The target is a MOSC domain-containing protein from Intrasporangiaceae bacteria. Its site is an acidic patch of strands and loops, and the binder is a 126-residue nanobody.

Target sequence: MNATVSSLYIYPDSDSPGQELDSVDVTPSGPEGNRSKKHAVHLVSVDDYVATHPKANIVLDMDASVLARLVGEVVRLGDCTLRVTQSPSQCAGVYAEVVTPGSIAVDDELQVATA

Starting nanobody: QVQLVETGGGLVQPGGSLRLSCTASGFTIRDFSLRWVRQAPGKGLEWLSGIRKSDGKITYADSVKGRFTISRDNAKNTLYLQMNSLQPDDTAVYFCAAREVVPVGYNRYLVLGTYWGQGTQVTVSS

Predicted structure:
Amino acid sequence: MNATVSSLYIYPDSDSPGQELDSVDVTPSGPEGNRSKKHAVHLVSVDDYVATHPKANIVLDMDASVLARLVGEVVRLGDCTLRVTQSPSQCAGVYAEVVTPGSIAVDDELQVATA
Amino acid sequence: QVQLVETGGGLVQPGGSLRLSCTASGFTIRDFSLRWVRQAPGKGLEWLSGIRKSDGKITYADSVKGRFTISRDNAKNTLYLQMNSLQPDDTAVYFCAAREVVPVGYNRYLVLGTYWGQGTQVTVSS
């Protein structure tokens, strides 16, 4: 079973509710319109998103434990390639940096890139 | 005023086919991202297929690829799901949904809201 993008969000500033998006360009610094952050992209599983509502950009229909095991991997979503870099210490999900900028949309499949 | 209405559900034997229809009123489906979702007894919602507004791309969940076909008829303001080779684990309430989206930047589409139909029951049983 391949994971898909369930929902997309940007947070233009830290005090606002997020904006739900159907699609977005991901630049080297993160999704267009997101506030500046040290970590360009934040991914989370659907279950963790529902449980704690972290301010994550990409909500994925996959097990949280499977997502956490992607740390160190490169993944493709839509036209975009991301390197999953670490789990946050204080919230759910994983952080990623942008390897190849590109568009992501809801229902895109996550593909793990092999070395 | 705004409404989605699913029809075409029913009882069918394993291996059979059904065609679901979802007719919109109060808005034009051409301008929306469209999707089919189902909920089996005691389970959560499962996304099945969609037509994206941003690029027109049609996508399918792996569980239905090759068996289900999404289509639309803009003149009739109707979305369809052709379901073939049905099996008992396809038993569920099937919903259509339409997401209103607007461009707010280059390749950035904001979701304004989602309209849902009432659902139609599909039961696959011998």
């Amino acid at each position: 079973m391949n994971a898909t993008v369930s929902s997309l969000y940007i947070y233009p500033d830290s005090d606002s509710p997020g904006q739900e998006l159907d699609s977005v360009d991901v630049t080297p610094s993160g999704p267009e319109g997101n506030r500046s952050k040290k970590h360009a992209v934040h991914l989370v599983s659907v279950d963790d998103y529902v449980a704690t509502h972290p301010k994550a950009n990409i909500v994925l229909d996959m097990d949280a434990s499977v997502l956490a095991r992607l740390v160190g991997e490169v993944v493709r979503l839509g036209d975009c390639t991301l390197r999953v870099t670490q789990s946050p210490s204080q919230c759910a999900g994983v952080y990623a940096e942008v390897v190849t900028p590109g568009s992501i949309a809801v229902d895109d499949e996550l593909q793990v890139a092999t070395a | 005023q705004v409404q989605l209405v699913e029809t075409g559900g029913g009882l069918v034997q394993p291996g059979g086919s059904l065609r679901l229809s979802c007719t919109a009123s109060g808005f034009t489906i051409r301008d929306f991202s469209l999707r089919w979702v189902r909920q089996a007894p005691g389970k959560g919602l499962e996304w099945l297929s969609g037509i994206r507004k941003s690029d027109g791309k049609i996508t399918y969940a792996d569980s239905v690829k090759g068996r289900f076909t999404i289509s639309r008829d803009n003149a009739k303001n109707t979305l369809y799901l052709q379901m073939n080779s049905l099996q008992p684990d396809d038993t569920a309430v099937y919903f259509c949904a339409a997401r209103e989206v607007v461009p707010v930047g280059y390749n950035r589409y904001l979701v304004l809201g989602t309209y849902w139909g009432q659902g139609t029951q599909v039961t696959v049983s011998s």

On the target, the site centers on Gln19 to Asp25 and Ser103 to Glu109. Numbering runs sequentially along each chain, with no antibody scheme. Every structure and binding effect here comes from a computer prediction, not a measurement. Each variant makes one substitution in the best design so far.

Is there a binding penalty from V101K, which replaces a CDR3 valine resting against target Asp22? Yes, a penalty is predicted. The variant has no reliable placement on the target. Lysine might seem a natural partner for aspartate, but this spot may need a compact side chain.

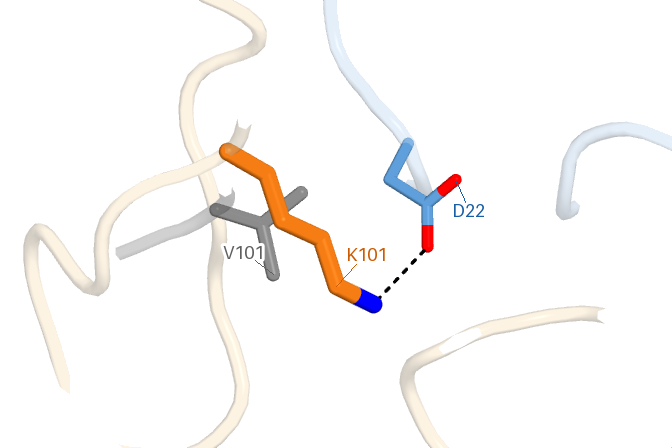
V101K beside target Asp22, with the old side chain gray, the new one orange and the target blue. Dashes in these pictures mark polar contacts in a single prediction; some don't hold up in repeat predictions, and the text doesn't count them.

Does R35H enhance binding when it replaces the CDR1 arginine that forms a salt bridge with target Asp107? No, it reduces predicted binding, and the nanobody's position becomes uncertain. Histidine is shorter and mostly neutral, so it probably cannot maintain the bridge.

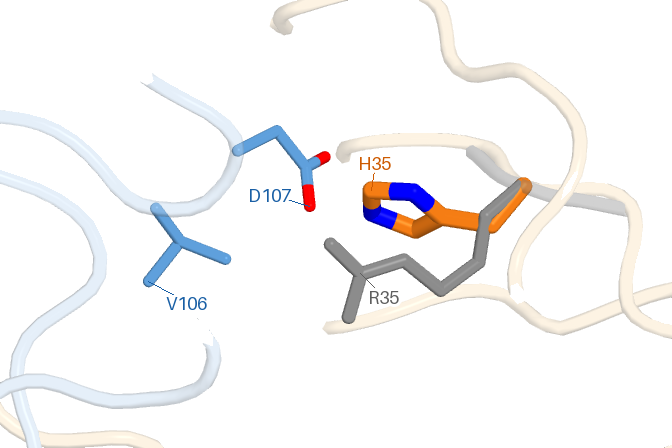
R35H laid onto the earlier design's pose, with target Val106 and Asp107.

In CDR3, Val111 shares a backbone hydrogen bond with target Glu20 and lies against Glu20, Leu21 and Asp22. Is V111Y an improvement or a regression? A large improvement in predicted binding, and it carries forward. Tyr111 keeps all but the Asp22 contact, while the nanobody's Trp47 loses a hydrogen bond to target Asp107. The ring may cover the surface better, though the contacts don't explain the gain.

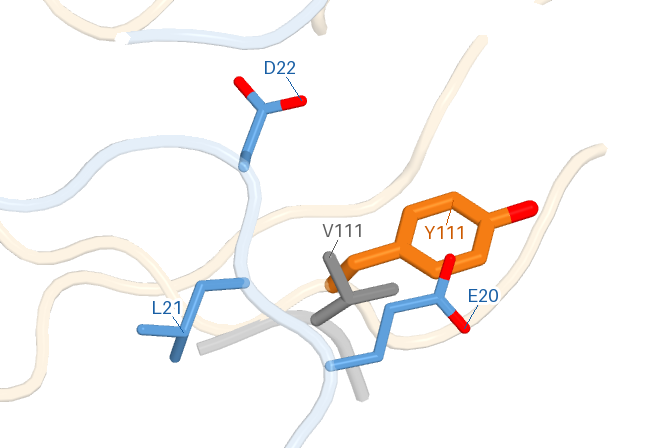
V111Y with target Glu20, Leu21 and Asp22.

Any penalty from L112E, at a CDR3 leucine with no lasting target contact? Yes, a large one is predicted. Glu112 makes no steady contact either, so the cause seems indirect. Perhaps the acidic site repels the added negative charge, or leucine helps shape the loop.

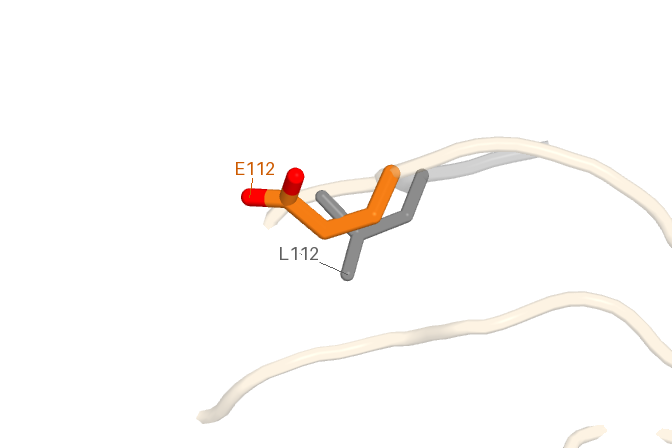
L112E, with no target residue near enough to be drawn.

Does binding benefit from R35N, which swaps the nanobody arginine paired with target Asp107 for asparagine? No, predicted binding falls sharply, and no convincing complex emerges. Asparagine can form hydrogen bonds, but that is probably no substitute for arginine's reach and charge.

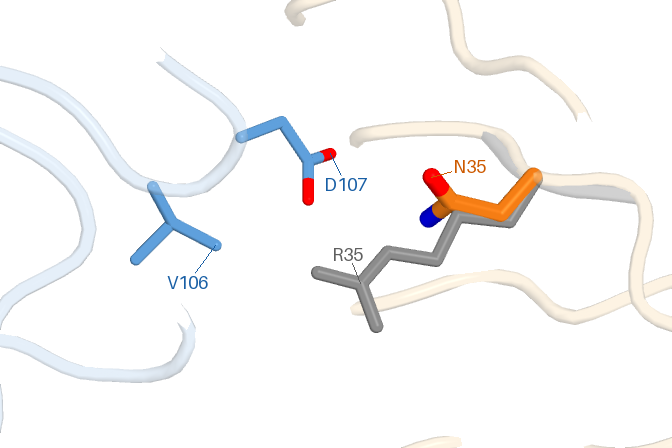
R35N superimposed on the earlier design's pose, with target Val106 and Asp107.

Lys57 in CDR2 only grazes target Asp108. Is K57Y a step forward or back? A long step back in predicted binding, with no dependable bound arrangement. Such a light contact hardly explains the loss, although lysine's charge may attract the acidic surface from a distance.

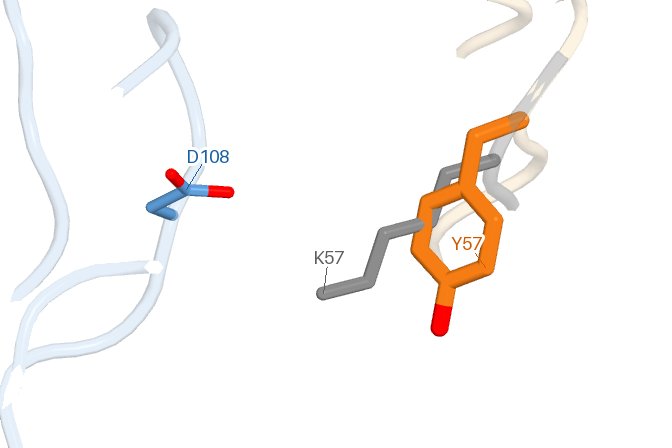
K57Y beside target Asp108.

Asn107 in CDR3 makes hydrogen bonds involving the backbone with target Ser23 and Val24, bonds to Asp25 and Ser103, and leans on Asp25. Does N107I carry a penalty? Yes, predicted binding suffers heavily, and the fit becomes uncertain. Isoleucine's branched, nonpolar side chain likely sits poorly among these polar groups.

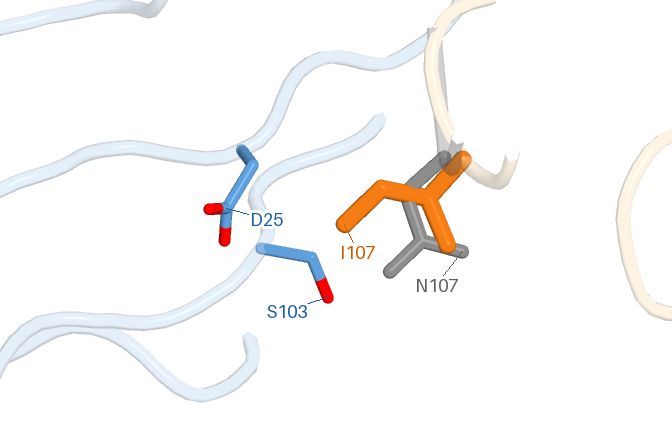
N107I with target Asp25 and Ser103.

Does R35L, putting leucine in place of the nanobody's salt bridge to target Asp107, strengthen binding? No, it greatly weakens predicted binding and leaves the complex unsettled. With histidine, asparagine and leucine all falling short, the position appears to need a long, positive side chain.

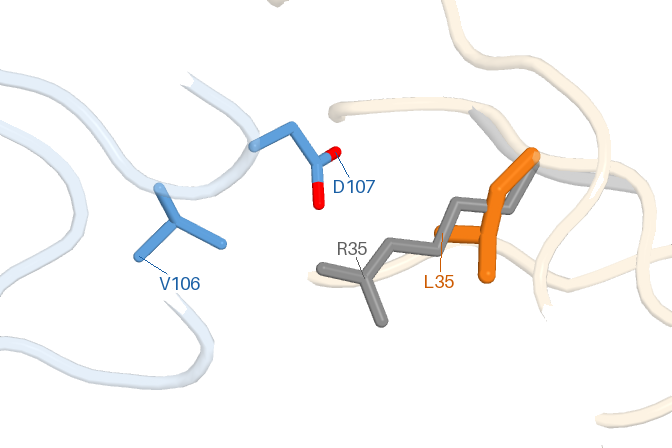
R35L laid onto the earlier design's pose, with target Val106 and Asp107.

Tyr109 in CDR3 pairs its backbone with that of target Asp22 and Ser23. Is Y109S an improvement or a regression? A large predicted regression. Ser109 keeps the backbone bonds, but the nanobody loses hydrogen bonds from Asn107 to target Ser103 and from Arg108 to the backbone of target Glu32. The ring may brace the loop and position these neighbors.

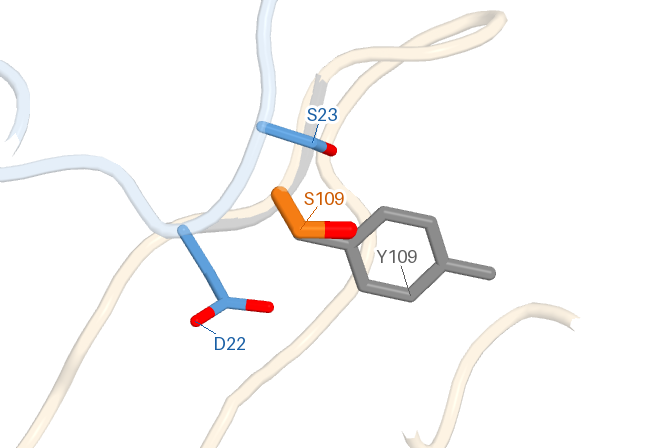
Y109S with target Asp22 and Ser23.

Any penalty from R108Q, where the CDR3 arginine touches target Leu21 and Val24 and bonds to the Glu32 backbone? None: it's a predicted bonus, and it joins V111Y in the best design so far. Gln108 nestles against target Val24, Asp25 and Glu32 and hydrogen-bonds to the Asp25 backbone. Its neighbor Asn107 settles against target Ser103, giving up its Val24 bond and Asp25 contacts. The shorter amide may fit this stretch more comfortably.

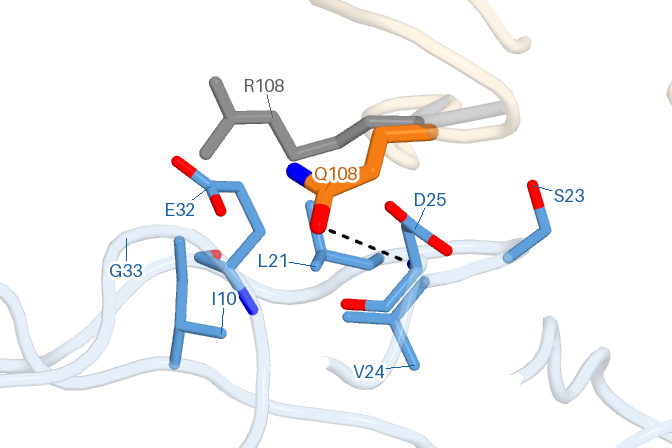
R108Q among target residues including Leu21, Val24, Asp25 and Glu32.

The nanobody's Asn107 now has a backbone hydrogen bond with target Ser23 and rests on Ser103. Does N107P enhance binding? No, predicted binding drops steeply, and the variant cannot be placed with confidence. Proline restricts the backbone and lacks an amide hydrogen, which probably disrupts pairing with the target strand.

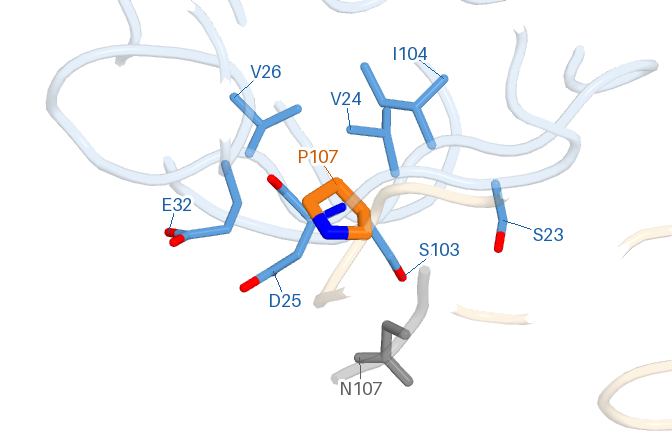
N107P overlaid on the earlier design's pose, with target residues including Ser23, Val24, Asp25 and Ser103.

Is L110N, replacing a CDR3 leucine that sits against target Leu21, a gain or a loss? A loss in predicted binding. Asn110 touches target Gln19 instead, and the nanobody's Gln108 loses its bond to the target's Asp25 backbone. The hydrophobic contact between the leucines likely helps seat the loop.

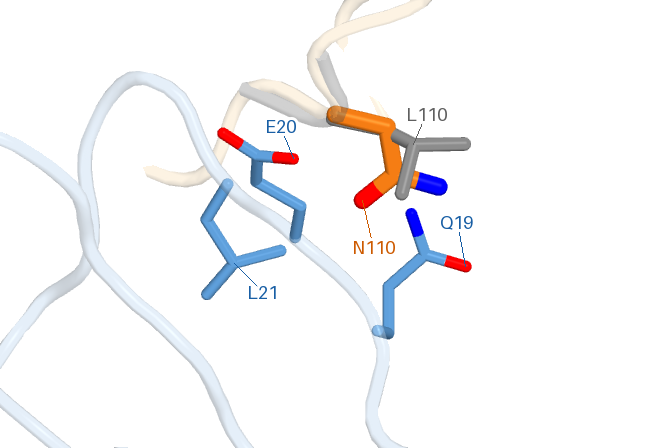
L110N with target Gln19, Glu20 and Leu21.

Is there a cost to R99K, at the CDR3 arginine that forms a salt bridge with target Asp22? None is predicted, and no bonus either, so Arg99 stays. Lysine makes the same bridge, suggesting that either long, positive side chain can serve.

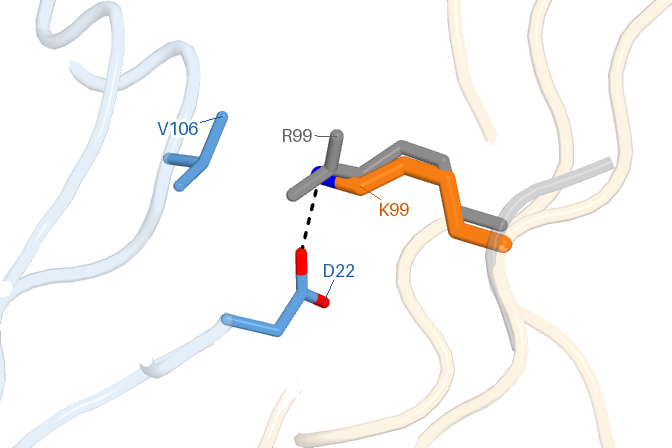
R99K with target Asp22 and Val106.

Ser33 in CDR1 hydrogen-bonds to target Asp22. Does S33H enhance binding? Yes, it enhances predicted binding and is kept. His33 retains that bond, adds one to target Asp107 and presses against Asp22 and Val106. Framework Lys65 also gains a salt bridge with target Glu109. The larger polar side chain seems to help by spanning both stretches of the site.

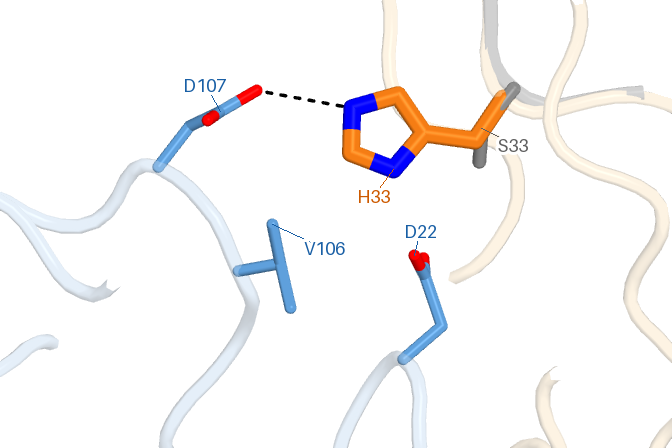
S33H with target Asp22, Val106 and Asp107.

The nanobody's Asn107 now both touches and hydrogen-bonds to target Ser103, alongside its backbone bond with Ser23. Is N107G an improvement or a regression? A predicted regression. Gly107 keeps only the Ser23 bond, and framework Lys65 loses its bridge to target Glu109. Glycine probably lets the backbone fit but has no side chain to offer Ser103.

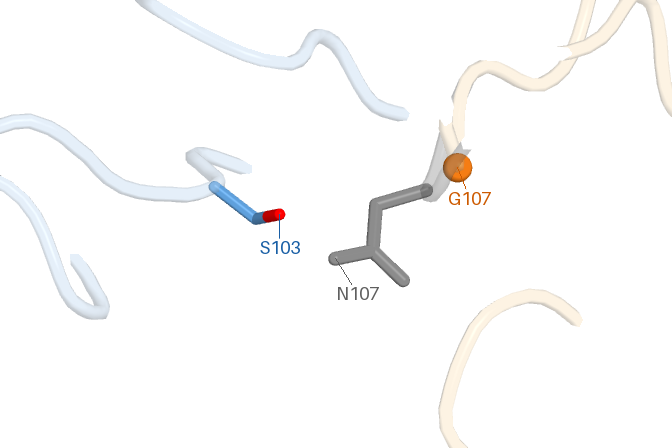
N107G beside target Ser103.

Any penalty from R99Y, given that this CDR3 arginine pairs with target Asp22 and now also touches Val106? Yes, a severe one is predicted, with no trustworthy placement of the nanobody. Since lysine is tolerated, the likely cause is the missing charge, perhaps compounded by the ring's bulk.

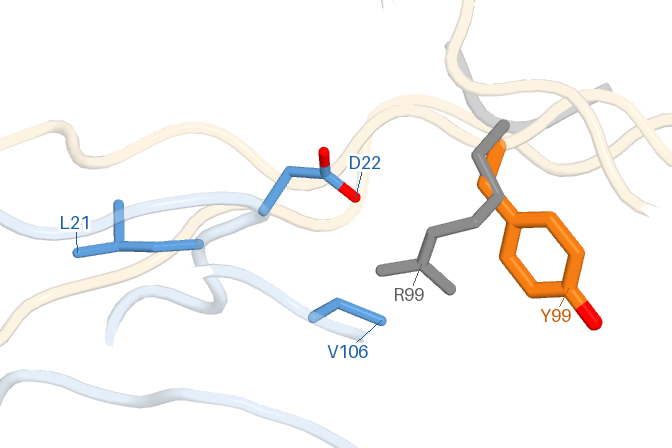
R99Y laid onto the earlier design's pose, with target Leu21, Asp22 and Val106.

The best design overall combines S33H, R108Q and V111Y. It is predicted to bind far better than the start, with a confidently modelled interface.

Its sequence: QVQLVETGGGLVQPGGSLRLSCTASGFTIRDFHLRWVRQAPGKGLEWLSGIRKSDGKITYADSVKGRFTISRDNAKNTLYLQMNSLQPDDTAVYFCAAREVVPVGYNQYLYLGTYWGQGTQVTVSS

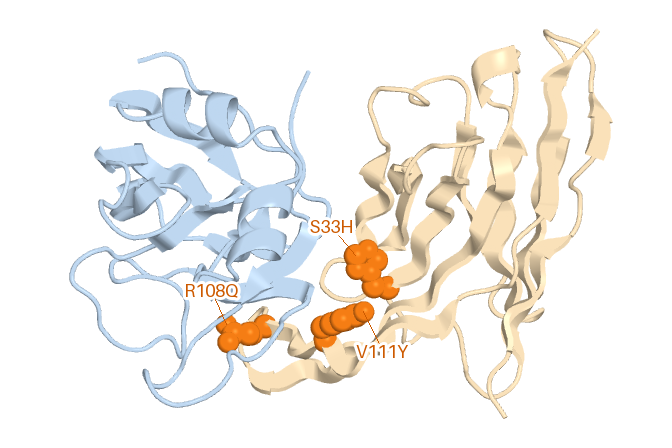
The whole final complex, with the target pale blue, the nanobody pale orange and the substituted side chains as orange spheres.

The predictions favor a binder that meets this target's aspartates with well-placed positive charges: arginine at 35 for target Asp107, and arginine or lysine at 99 for target Asp22, with histidine at 33 reaching both. The nanobody's Arg52 also bridges to target Asp108, though no variant tests it.

They also favor a CDR3 whose backbone pairs along the target from Glu20 to Ser23. That loop does best with compact valine at 101, polar amides at 107 and 108, tyrosines at 109 and 111, and hydrophobic leucine at 110 against target Leu21.

The changes to avoid in the binder are neutral side chains at 35 or 99, isoleucine, proline or glycine at 107, and small polar ones at 109 or 110. Positive charge is not favored everywhere, since valine beats lysine at 101 and glutamine beats arginine at 108. Nor does sparse contact make a position free to change: the predictions favor keeping the nanobody's Lys57 and Leu112.